A binder at this site has to cover a greasy tryptophan and leucine while satisfying the backbone groups and mixed charges around them. The target is an HMA domain-containing protein from Bacillaceae, possibly just one domain of it, and the binder is a nanobody. All structures and binding outcomes here are computed, not measured in an experiment.

Target sequence: MEQQDVIKIHGPLSQKDTDEIVRSLNGVWGVLKADVNQESGEARIGYDKNAASIQDFQQAIRDSGYDIETDNQNLPGK

Starting nanobody: EVQLVESGGGVVQPGGSLRLSCAASGFTVSDYQMYWYRQAAGIERELIASITVFGRTQYVDSVKGRFTISRDNSENTMYLQMNSLRAEDTGLYYCAKQATDEEILRSSDPNGFPVWGQGTLVTVSS

Folding the sequences together gives this model.
Amino acid sequence: MEQQDVIKIHGPLSQKDTDEIVRSLNGVWGVLKADVNQESGEARIGYDKNAASIQDFQQAIRDSGYDIETDNQNLPGK
Amino acid sequence: EVQLVESGGGVVQPGGSLRLSCAASGFTVSDYQMYWYRQAAGIERELIASITVFGRTQYVDSVKGRFTISRDNSENTMYLQMNSLRAEDTGLYYCAKQATDEEILRSSDPNGFPVWGQGTLVTVSS
């Protein structure tokens, strides 16, 4: 039932940014743990996989105004 | 020692009301995100309500408008007010606490969170 995943957020992030992101993640139905490392830009998320998917958390981060790295990490020529 | 003890379950007719209590010890309820789950026979536990550290509440669709999660910091207790009860609400109700990194490390299941209470039985029948 419980699932853990990591989402990488494009930085740099201030402490205010990390607090906002954590608040947004904890507002997603099914979240059980949310933590953002300011230096690495990594959000660690534990959640109830019967209530949420990783896409729900990705969208919450985007809706808060932040970009995530899932689509761009392996693209050459950027 | 962290403990969660549910109470207030019982037998009630359809349309009736119950208030469940979750008495907490070993931690302060307002410091953690807290949850109510329920389990009908033969089914996995279902998340039905949550309350954040800042007091935001959320509910599964099947209970919206009928159930209300709240907490009382002076009693260190979380509540679930259940109104307009239906037969499908029958089950064992658990409160749960968002686990800390330390509690996760001590668990035999590395994904074992949240921290659970023992449950209180609610039966909705004619």

Numbering runs sequentially along each chain, with no antibody scheme. At the start, binder Leu47, Gln58 and Val60 lie against target Trp29, while binder Tyr35, Gln98, Phe113 and Pro114 gather around target Leu32. Each trial edits the incumbent, the best design so far.

Trial 1. Does changing glutamine 33 to asparagine and glycine 112 to serine raise, lower or preserve predicted binding?

Result: Lowers it sharply. In the incumbent, Gln33 of CDR1 grazes target Asn26 and Val31, and Gly112 of CDR3 has no lasting contact. The variant cannot be placed with confidence, and this trial does not separate the edits.

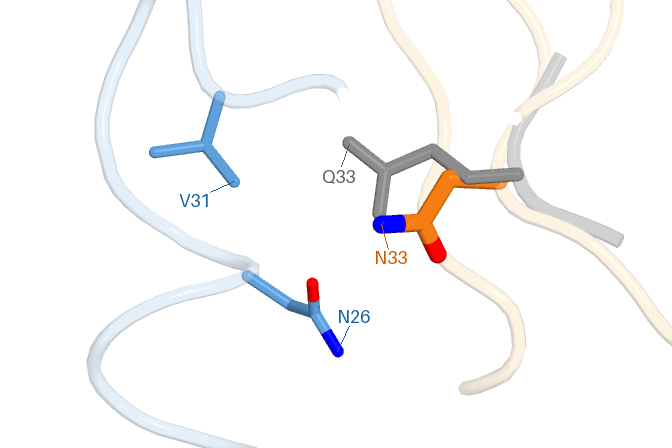
Glutamine 33 to asparagine, with the old side chain in gray, the new one in orange, and target Asn26 and Val31 in blue. Throughout, dashed lines are the polar contacts of just the one model drawn; a bond that most other predictions lack is treated as absent in the text.

Trial 2. With tyrosine 35 to serine and proline 114 to asparagine, is predicted binding weaker than the incumbent's, or stronger?

Result: Weaker, most likely. Tyr35 in CDR1 hydrogen-bonds to the backbone of target Val31 and rests on target Leu32; serine does neither. In CDR3, Asn114 only skims the leucine that proline covers. Binder Gln33 picks up a bond to the Val31 backbone, but binder Tyr37 loses its bond to target Asp48. Reduced nonpolar cover over Leu32 is a plausible cause.

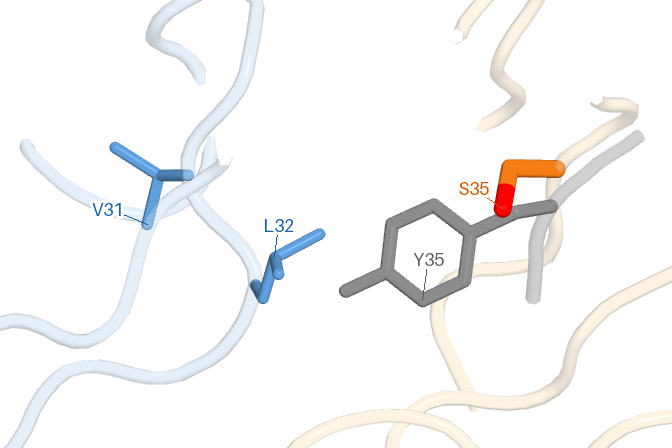
Tyrosine 35 to serine, with target Val31 and Leu32.

Trial 3. Up, down or flat: predicted binding after glutamine 33 to tyrosine and glutamine 58 to tyrosine?

Result: Far down. Gln58 in CDR2 hydrogen-bonds to the backbone of target Gly27 and leans on target Trp29, while Gln33 makes only light contact. With both tyrosines, no reliable complex emerges. The rings may be too bulky, though neither can be singled out.

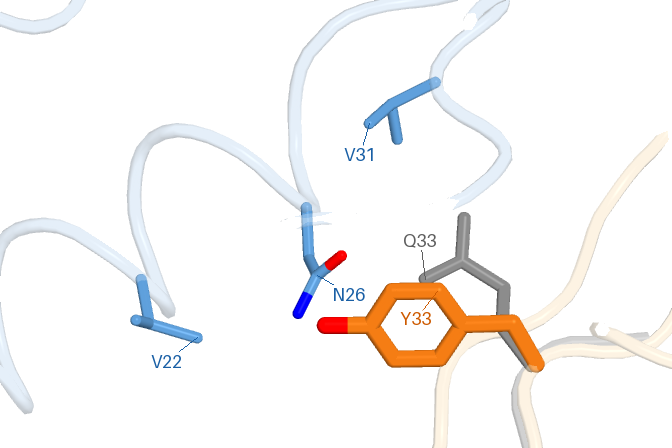
Glutamine 33 to tyrosine, laid onto the incumbent's pose, with target Val22, Asn26 and Val31.

Trial 4. Do arginine 56 to glycine and isoleucine 104 to leucine raise, lower or preserve modelled binding?

Result: They lower it greatly. Arg56 in CDR2 brushes target Gly27, and Ile104 in CDR3 lies against target Lys33. The variant's position is uncertain. Glycine might loosen its loop, or leucine's different branching might fit the lysine less well.

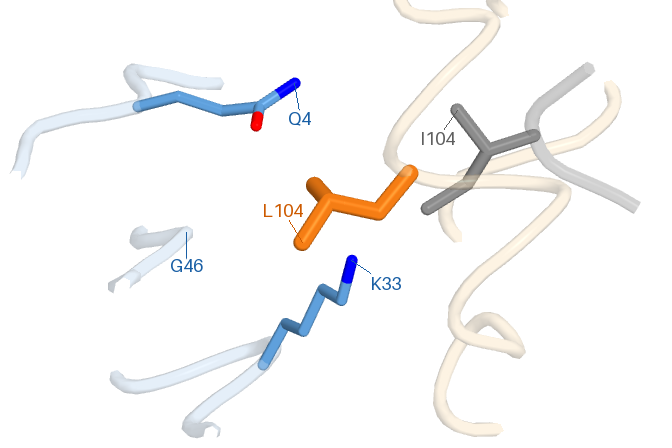
Isoleucine 104 to leucine, laid onto the incumbent's pose, with target Gln4, Lys33 and Gly46.

Trial 5. Is the glutamine 58 to asparagine variant expected to bind more weakly than the incumbent, or more strongly?

Result: Much more weakly. The edit keeps the amide and shortens by one carbon the side chain that meets target Gly27 and Trp29. No dependable pose results, so the contacts cannot explain why so modest a change costs so much.

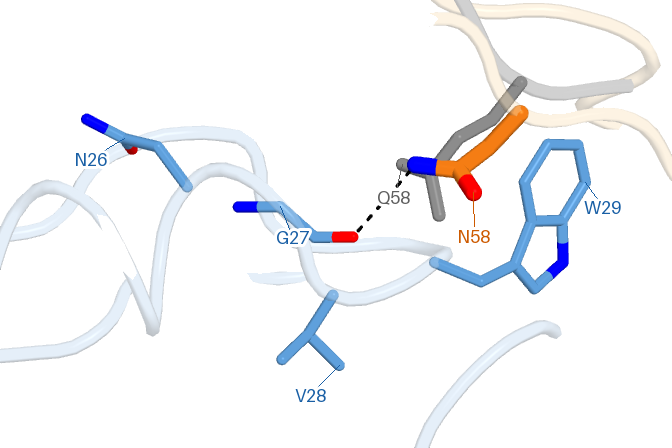
Glutamine 58 to asparagine, with target Asn26, Gly27, Val28 and Trp29.

Trial 6. Up, down or flat: computed binding after isoleucine 104 to methionine and asparagine 111 to aspartate?

Result: Down. Met104 keeps the contact with target Lys33 and also reaches target Gln4. Nearby in CDR3, Asp111 loses the asparagine's faint contacts with target Glu2 and Gln4. Repulsion from Glu2 or the cost of ordering a flexible methionine could be responsible.

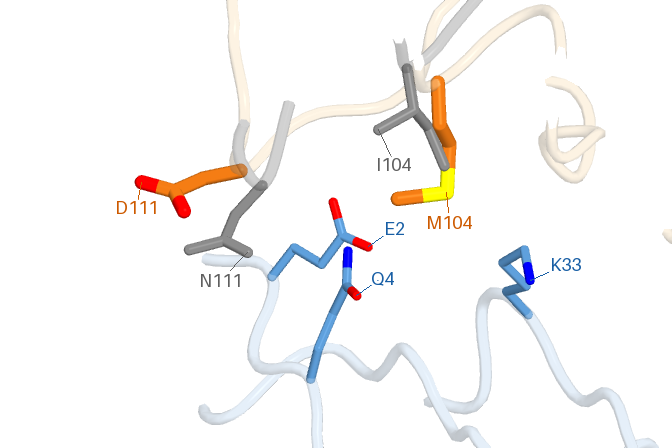
Isoleucine 104 to methionine and asparagine 111 to aspartate, with target Glu2, Gln4 and Lys33.

Trial 7. Does glycine 112 to serine alone raise, lower or preserve predicted binding?

Result: Lowers it sharply. Gly112 has no stable partner on the target, so contacts do not explain why the variant lacks a convincing pose. Glycine allows backbone angles that other residues resist, and CDR3 may need that freedom here.

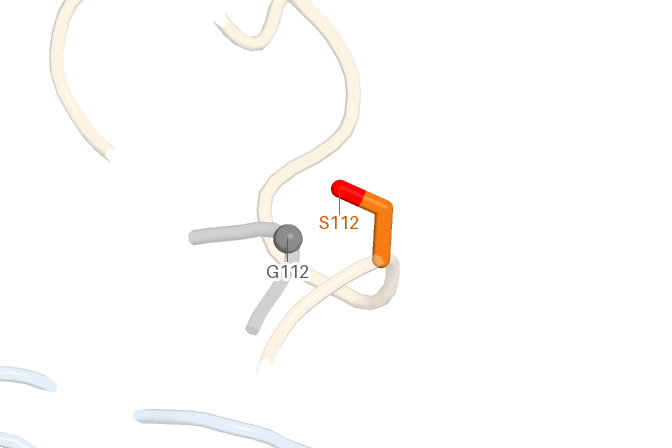
Glycine 112 to serine, with no target residue near enough to draw.

Trial 8. With phenylalanine 54 to aspartate and glutamine 58 to asparagine, is predicted binding weaker than the incumbent's, or stronger?

Result: Stronger, most likely, and both edits pass into the new incumbent. Asp54 in CDR2, like the phenylalanine, only grazes target Arg23, and Asn58 retains glutamine's contacts with target Gly27 and Trp29. Binder Arg56 and Tyr35 gain hydrogen bonds to the backbones of target Arg23 and Leu32, respectively, while binder Tyr37 loses its bond to target Asp48.

Since Asn58 alone fares badly in trial 5, Asp54 makes the difference in this pairing, perhaps because its negative charge suits the target's arginine. Whether Asn58 adds anything remains unknown.

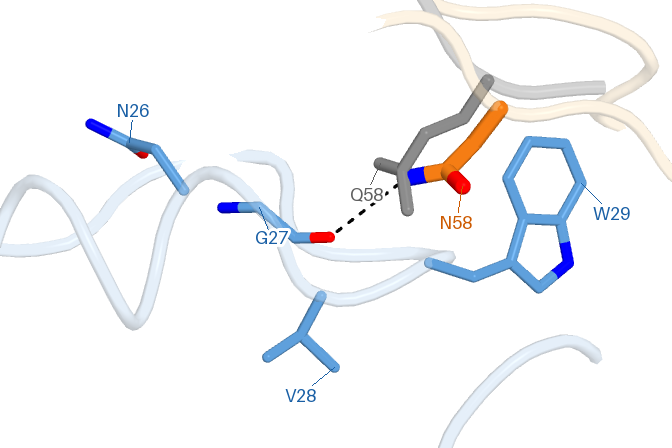
Glutamine 58 to asparagine, beside target Asn26, Gly27, Val28 and Trp29.

Trial 9. Up, down or flat: modelled binding after glutamine 98 to arginine and glycine 112 to serine?

Result: Far down. Gln98 in CDR3 sits against target Leu32 and hydrogen-bonds to its backbone, whereas the variant has no well-defined placement. Ser112 is already damaging by itself in trial 7, so this pair says little about the arginine.

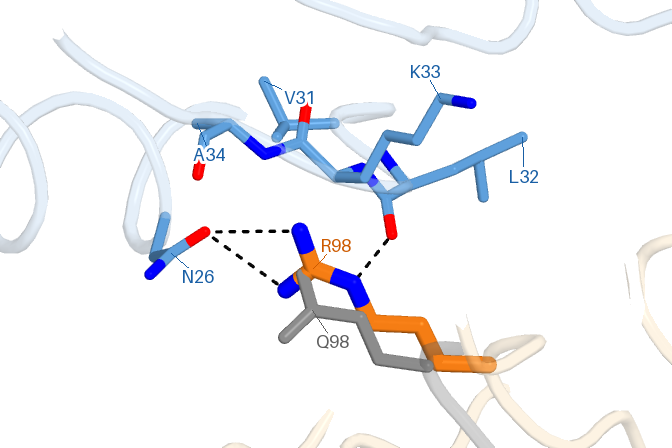
Glutamine 98 to arginine, with target Val31, Leu32, Lys33 and neighbours.

Trial 10. Does aspartate 101 to histidine raise, lower or preserve predicted binding?

Result: Lowers it greatly. Asp101 in CDR3 forms a salt bridge with target Lys33, although it also lies near the like charge of target Asp35. Histidine removes the negative charge and adds a ring. Without a trustworthy pose, it is unclear which property matters.

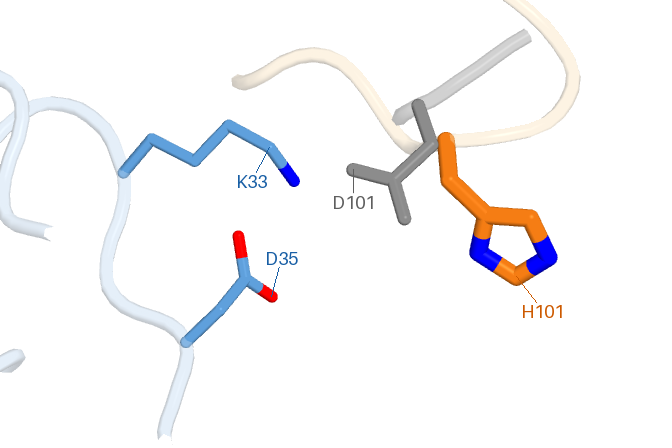
Aspartate 101 to histidine, laid onto the incumbent's pose, with target Lys33 and Asp35.

Trial 11. With glutamine 98 to arginine alone, is expected binding weaker than the incumbent's, or stronger?

Result: Much weaker, most likely. The variant finds no clear seat on the target, even with Gly112 intact. A longer, charged side chain probably cannot reproduce glutamine's fit against target Leu32, especially with the target's positive Lys33 next door.

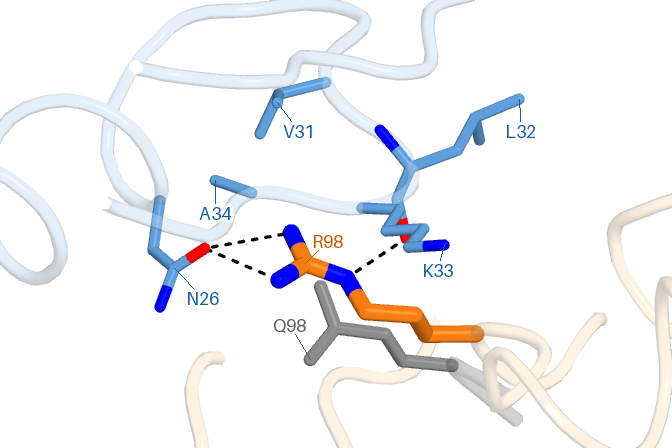
Glutamine 98 to arginine, beside target Asn26 and Val31 through Ala34.

Trial 12. Up, down or flat: predicted binding after glutamine 33 to asparagine and glutamine 98 to arginine?

Result: Far down. In this incumbent both glutamines hydrogen-bond to the target backbone, Gln33 at Asn26 and Gln98 at Leu32. Replacing them leaves the complex unresolved, so the shorter amide does not rescue the arginine.

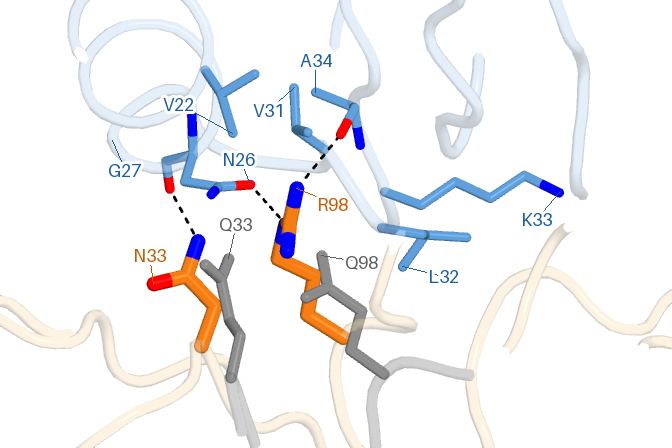
Glutamine 98 to arginine and glutamine 33 to asparagine, with target residues including Asn26, Val31 and Leu32.

Trial 13. Does glutamine 33 to asparagine alone raise, lower or preserve computed binding?

Result: Lowers it sharply. Asparagine may be too short to reach the backbone of target Asn26 as glutamine does, though the variant's pose is too uncertain to confirm this.

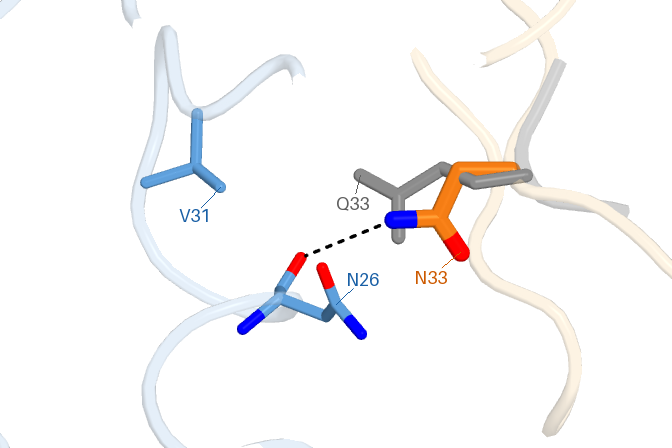
Glutamine 33 to asparagine, with target Asn26 and Val31.

Trial 14. With asparagine 58 to arginine and alanine 99 to proline, is predicted binding weaker than the incumbent's, or stronger?

Result: Much weaker, most likely. Asn58 engages target Gly27 and Trp29, and Ala99 in CDR3 lightly touches target Lys33. No credible arrangement is found for the variant. Arginine could crowd the tryptophan, or proline could distort the backbone beside binder Gln98.

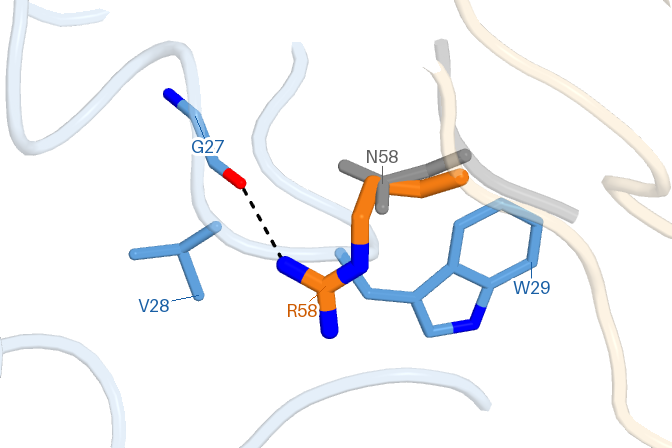
Asparagine 58 to arginine, with target Gly27, Val28 and Trp29.

Trial 15. Up, down or flat: modelled binding after serine 50 to arginine and tyrosine 59 to isoleucine?

Result: Far down. Both original CDR2 residues skim target Trp29, and the variant cannot be reliably positioned. There may be no room for arginine where serine sits, but losing the tyrosine could matter too.

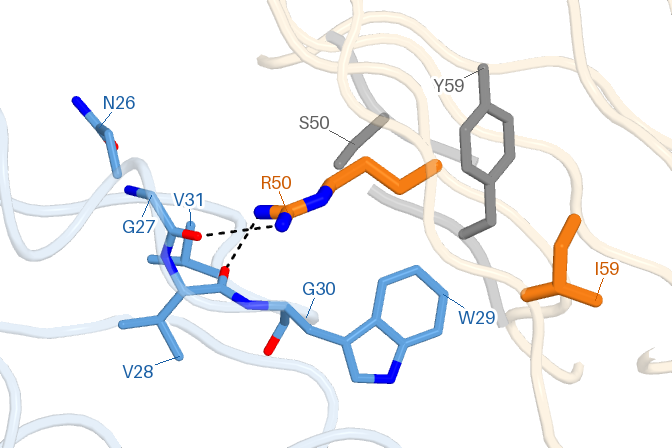
Serine 50 to arginine and tyrosine 59 to isoleucine, with target Asn26 through Val31.

Trial 16. Does proline 114 to leucine raise, lower or preserve predicted binding?

Result: Raises it greatly, and the variant becomes the incumbent. Leu114 rests on target Leu32, as proline does. Binder Tyr37 regains its hydrogen bond to target Asp48, while binder Tyr35 gives up its bond to the Leu32 backbone. The larger nonpolar side chain may cover the target's leucine better, or removing proline may let CDR3 settle more comfortably.

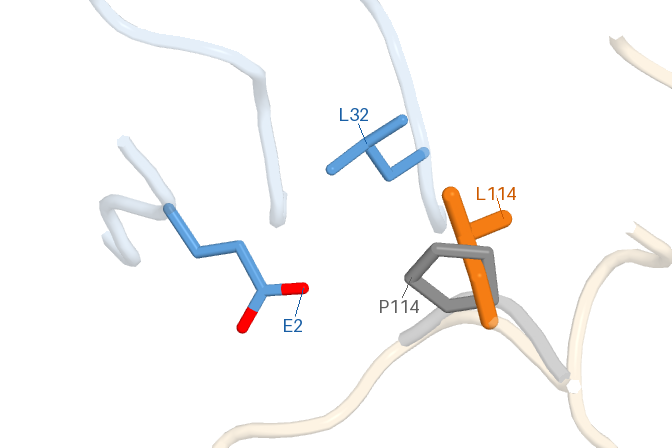
Proline 114 to leucine, with target Glu2 and Leu32.

Trial 17. With serine 108 to asparagine and aspartate 109 to serine, is predicted binding weaker than the incumbent's, or stronger?

Result: Probably neither; they are roughly equal, and the incumbent stays. Neither new CDR3 residue holds a contact with the target. Ser109 removes a negative charge near target Glu2, and binder Asn111 now settles against that glutamate, without evident net benefit.

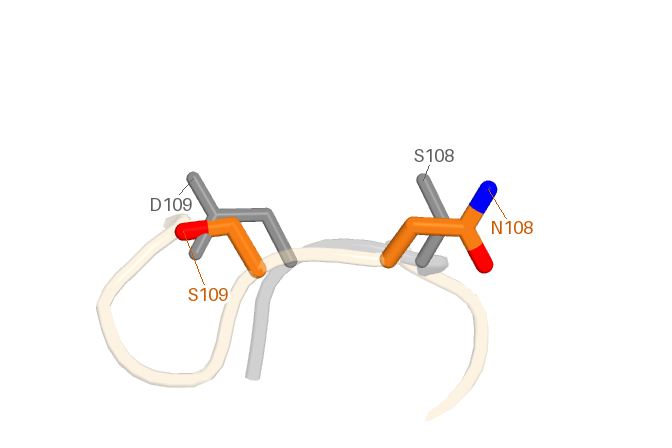
Aspartate 109 to serine and serine 108 to asparagine, with no target residue near enough to draw.

Trial 18. Up, down or flat: computed binding after aspartate 101 to tyrosine and asparagine 111 to isoleucine?

Result: Flat, so neither edit is kept. Tyr101 loses the salt bridge to target Lys33 and finds no steady partner, while Ile111 brushes target Glu2 much as asparagine does. Relief from repulsion by target Asp35, or a new hydrogen bond from the backbone of binder Phe113 to Glu2, may compensate. The salt bridge thus appears dispensable in this background, and its loss may not explain trial 10.

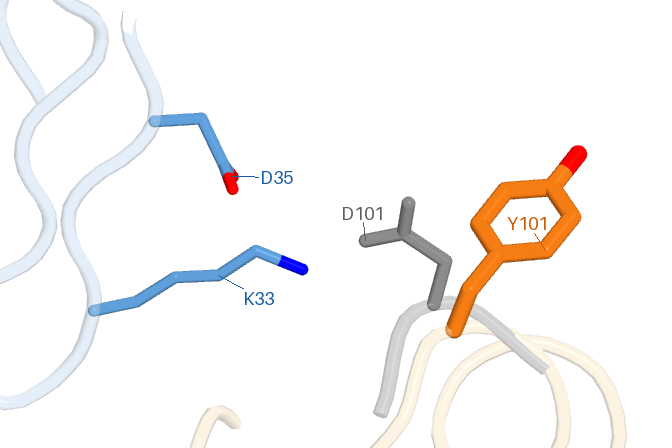
Aspartate 101 to tyrosine, with target Lys33 and Asp35.

The best design overall comes from trial 16 and carries phenylalanine 54 to aspartate, glutamine 58 to asparagine and proline 114 to leucine. It is predicted to bind far better than the start. In its confidently modelled interface, binder Asp54 forms a salt bridge with target Arg23.

Final sequence: EVQLVESGGGVVQPGGSLRLSCAASGFTVSDYQMYWYRQAAGIERELIASITVDGRTNYVDSVKGRFTISRDNSENTMYLQMNSLRAEDTGLYYCAKQATDEEILRSSDPNGFLVWGQGTLVTVSS

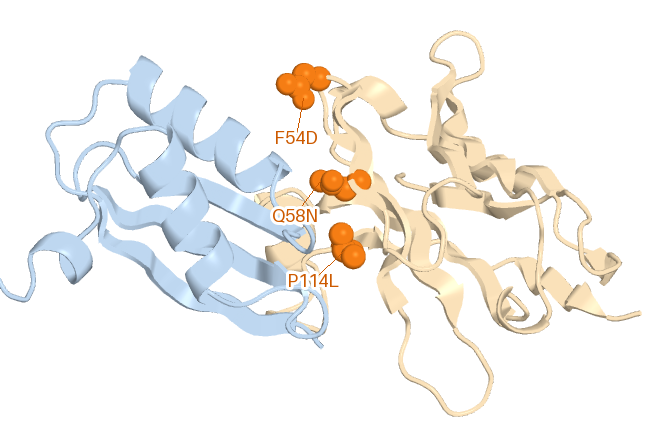
The whole final complex, with the target in pale blue, the binder in pale orange and the side chains that differ from the start as orange spheres.

For this target, the predictions favor nonpolar cover at two spots. Binder Tyr35, Gln98, Phe113 and Leu114 surround target Leu32, with leucine much preferred to proline at 114, and binder Leu47, Asn58 and Val60 meet target Trp29. Around these, they favor hydrogen bonds to the target backbone from Gln33, Tyr35, Arg56, Asn58 and Gln98, with Asn58 succeeding only alongside the acidic Asp54 facing target Arg23. Framework Tyr37 and Glu44 supply polar partners for target Asp48 and Asn50, and binder Ile104 gives target Lys33 a nonpolar surface.

The predictions argue against asparagine at binder position 33, arginine at 98, histidine at 101 and serine at 112, each very costly alone. Bulky replacements near target Trp29 also look risky, though that evidence comes only from paired edits. Binder positions 108 and 109 appear more forgiving.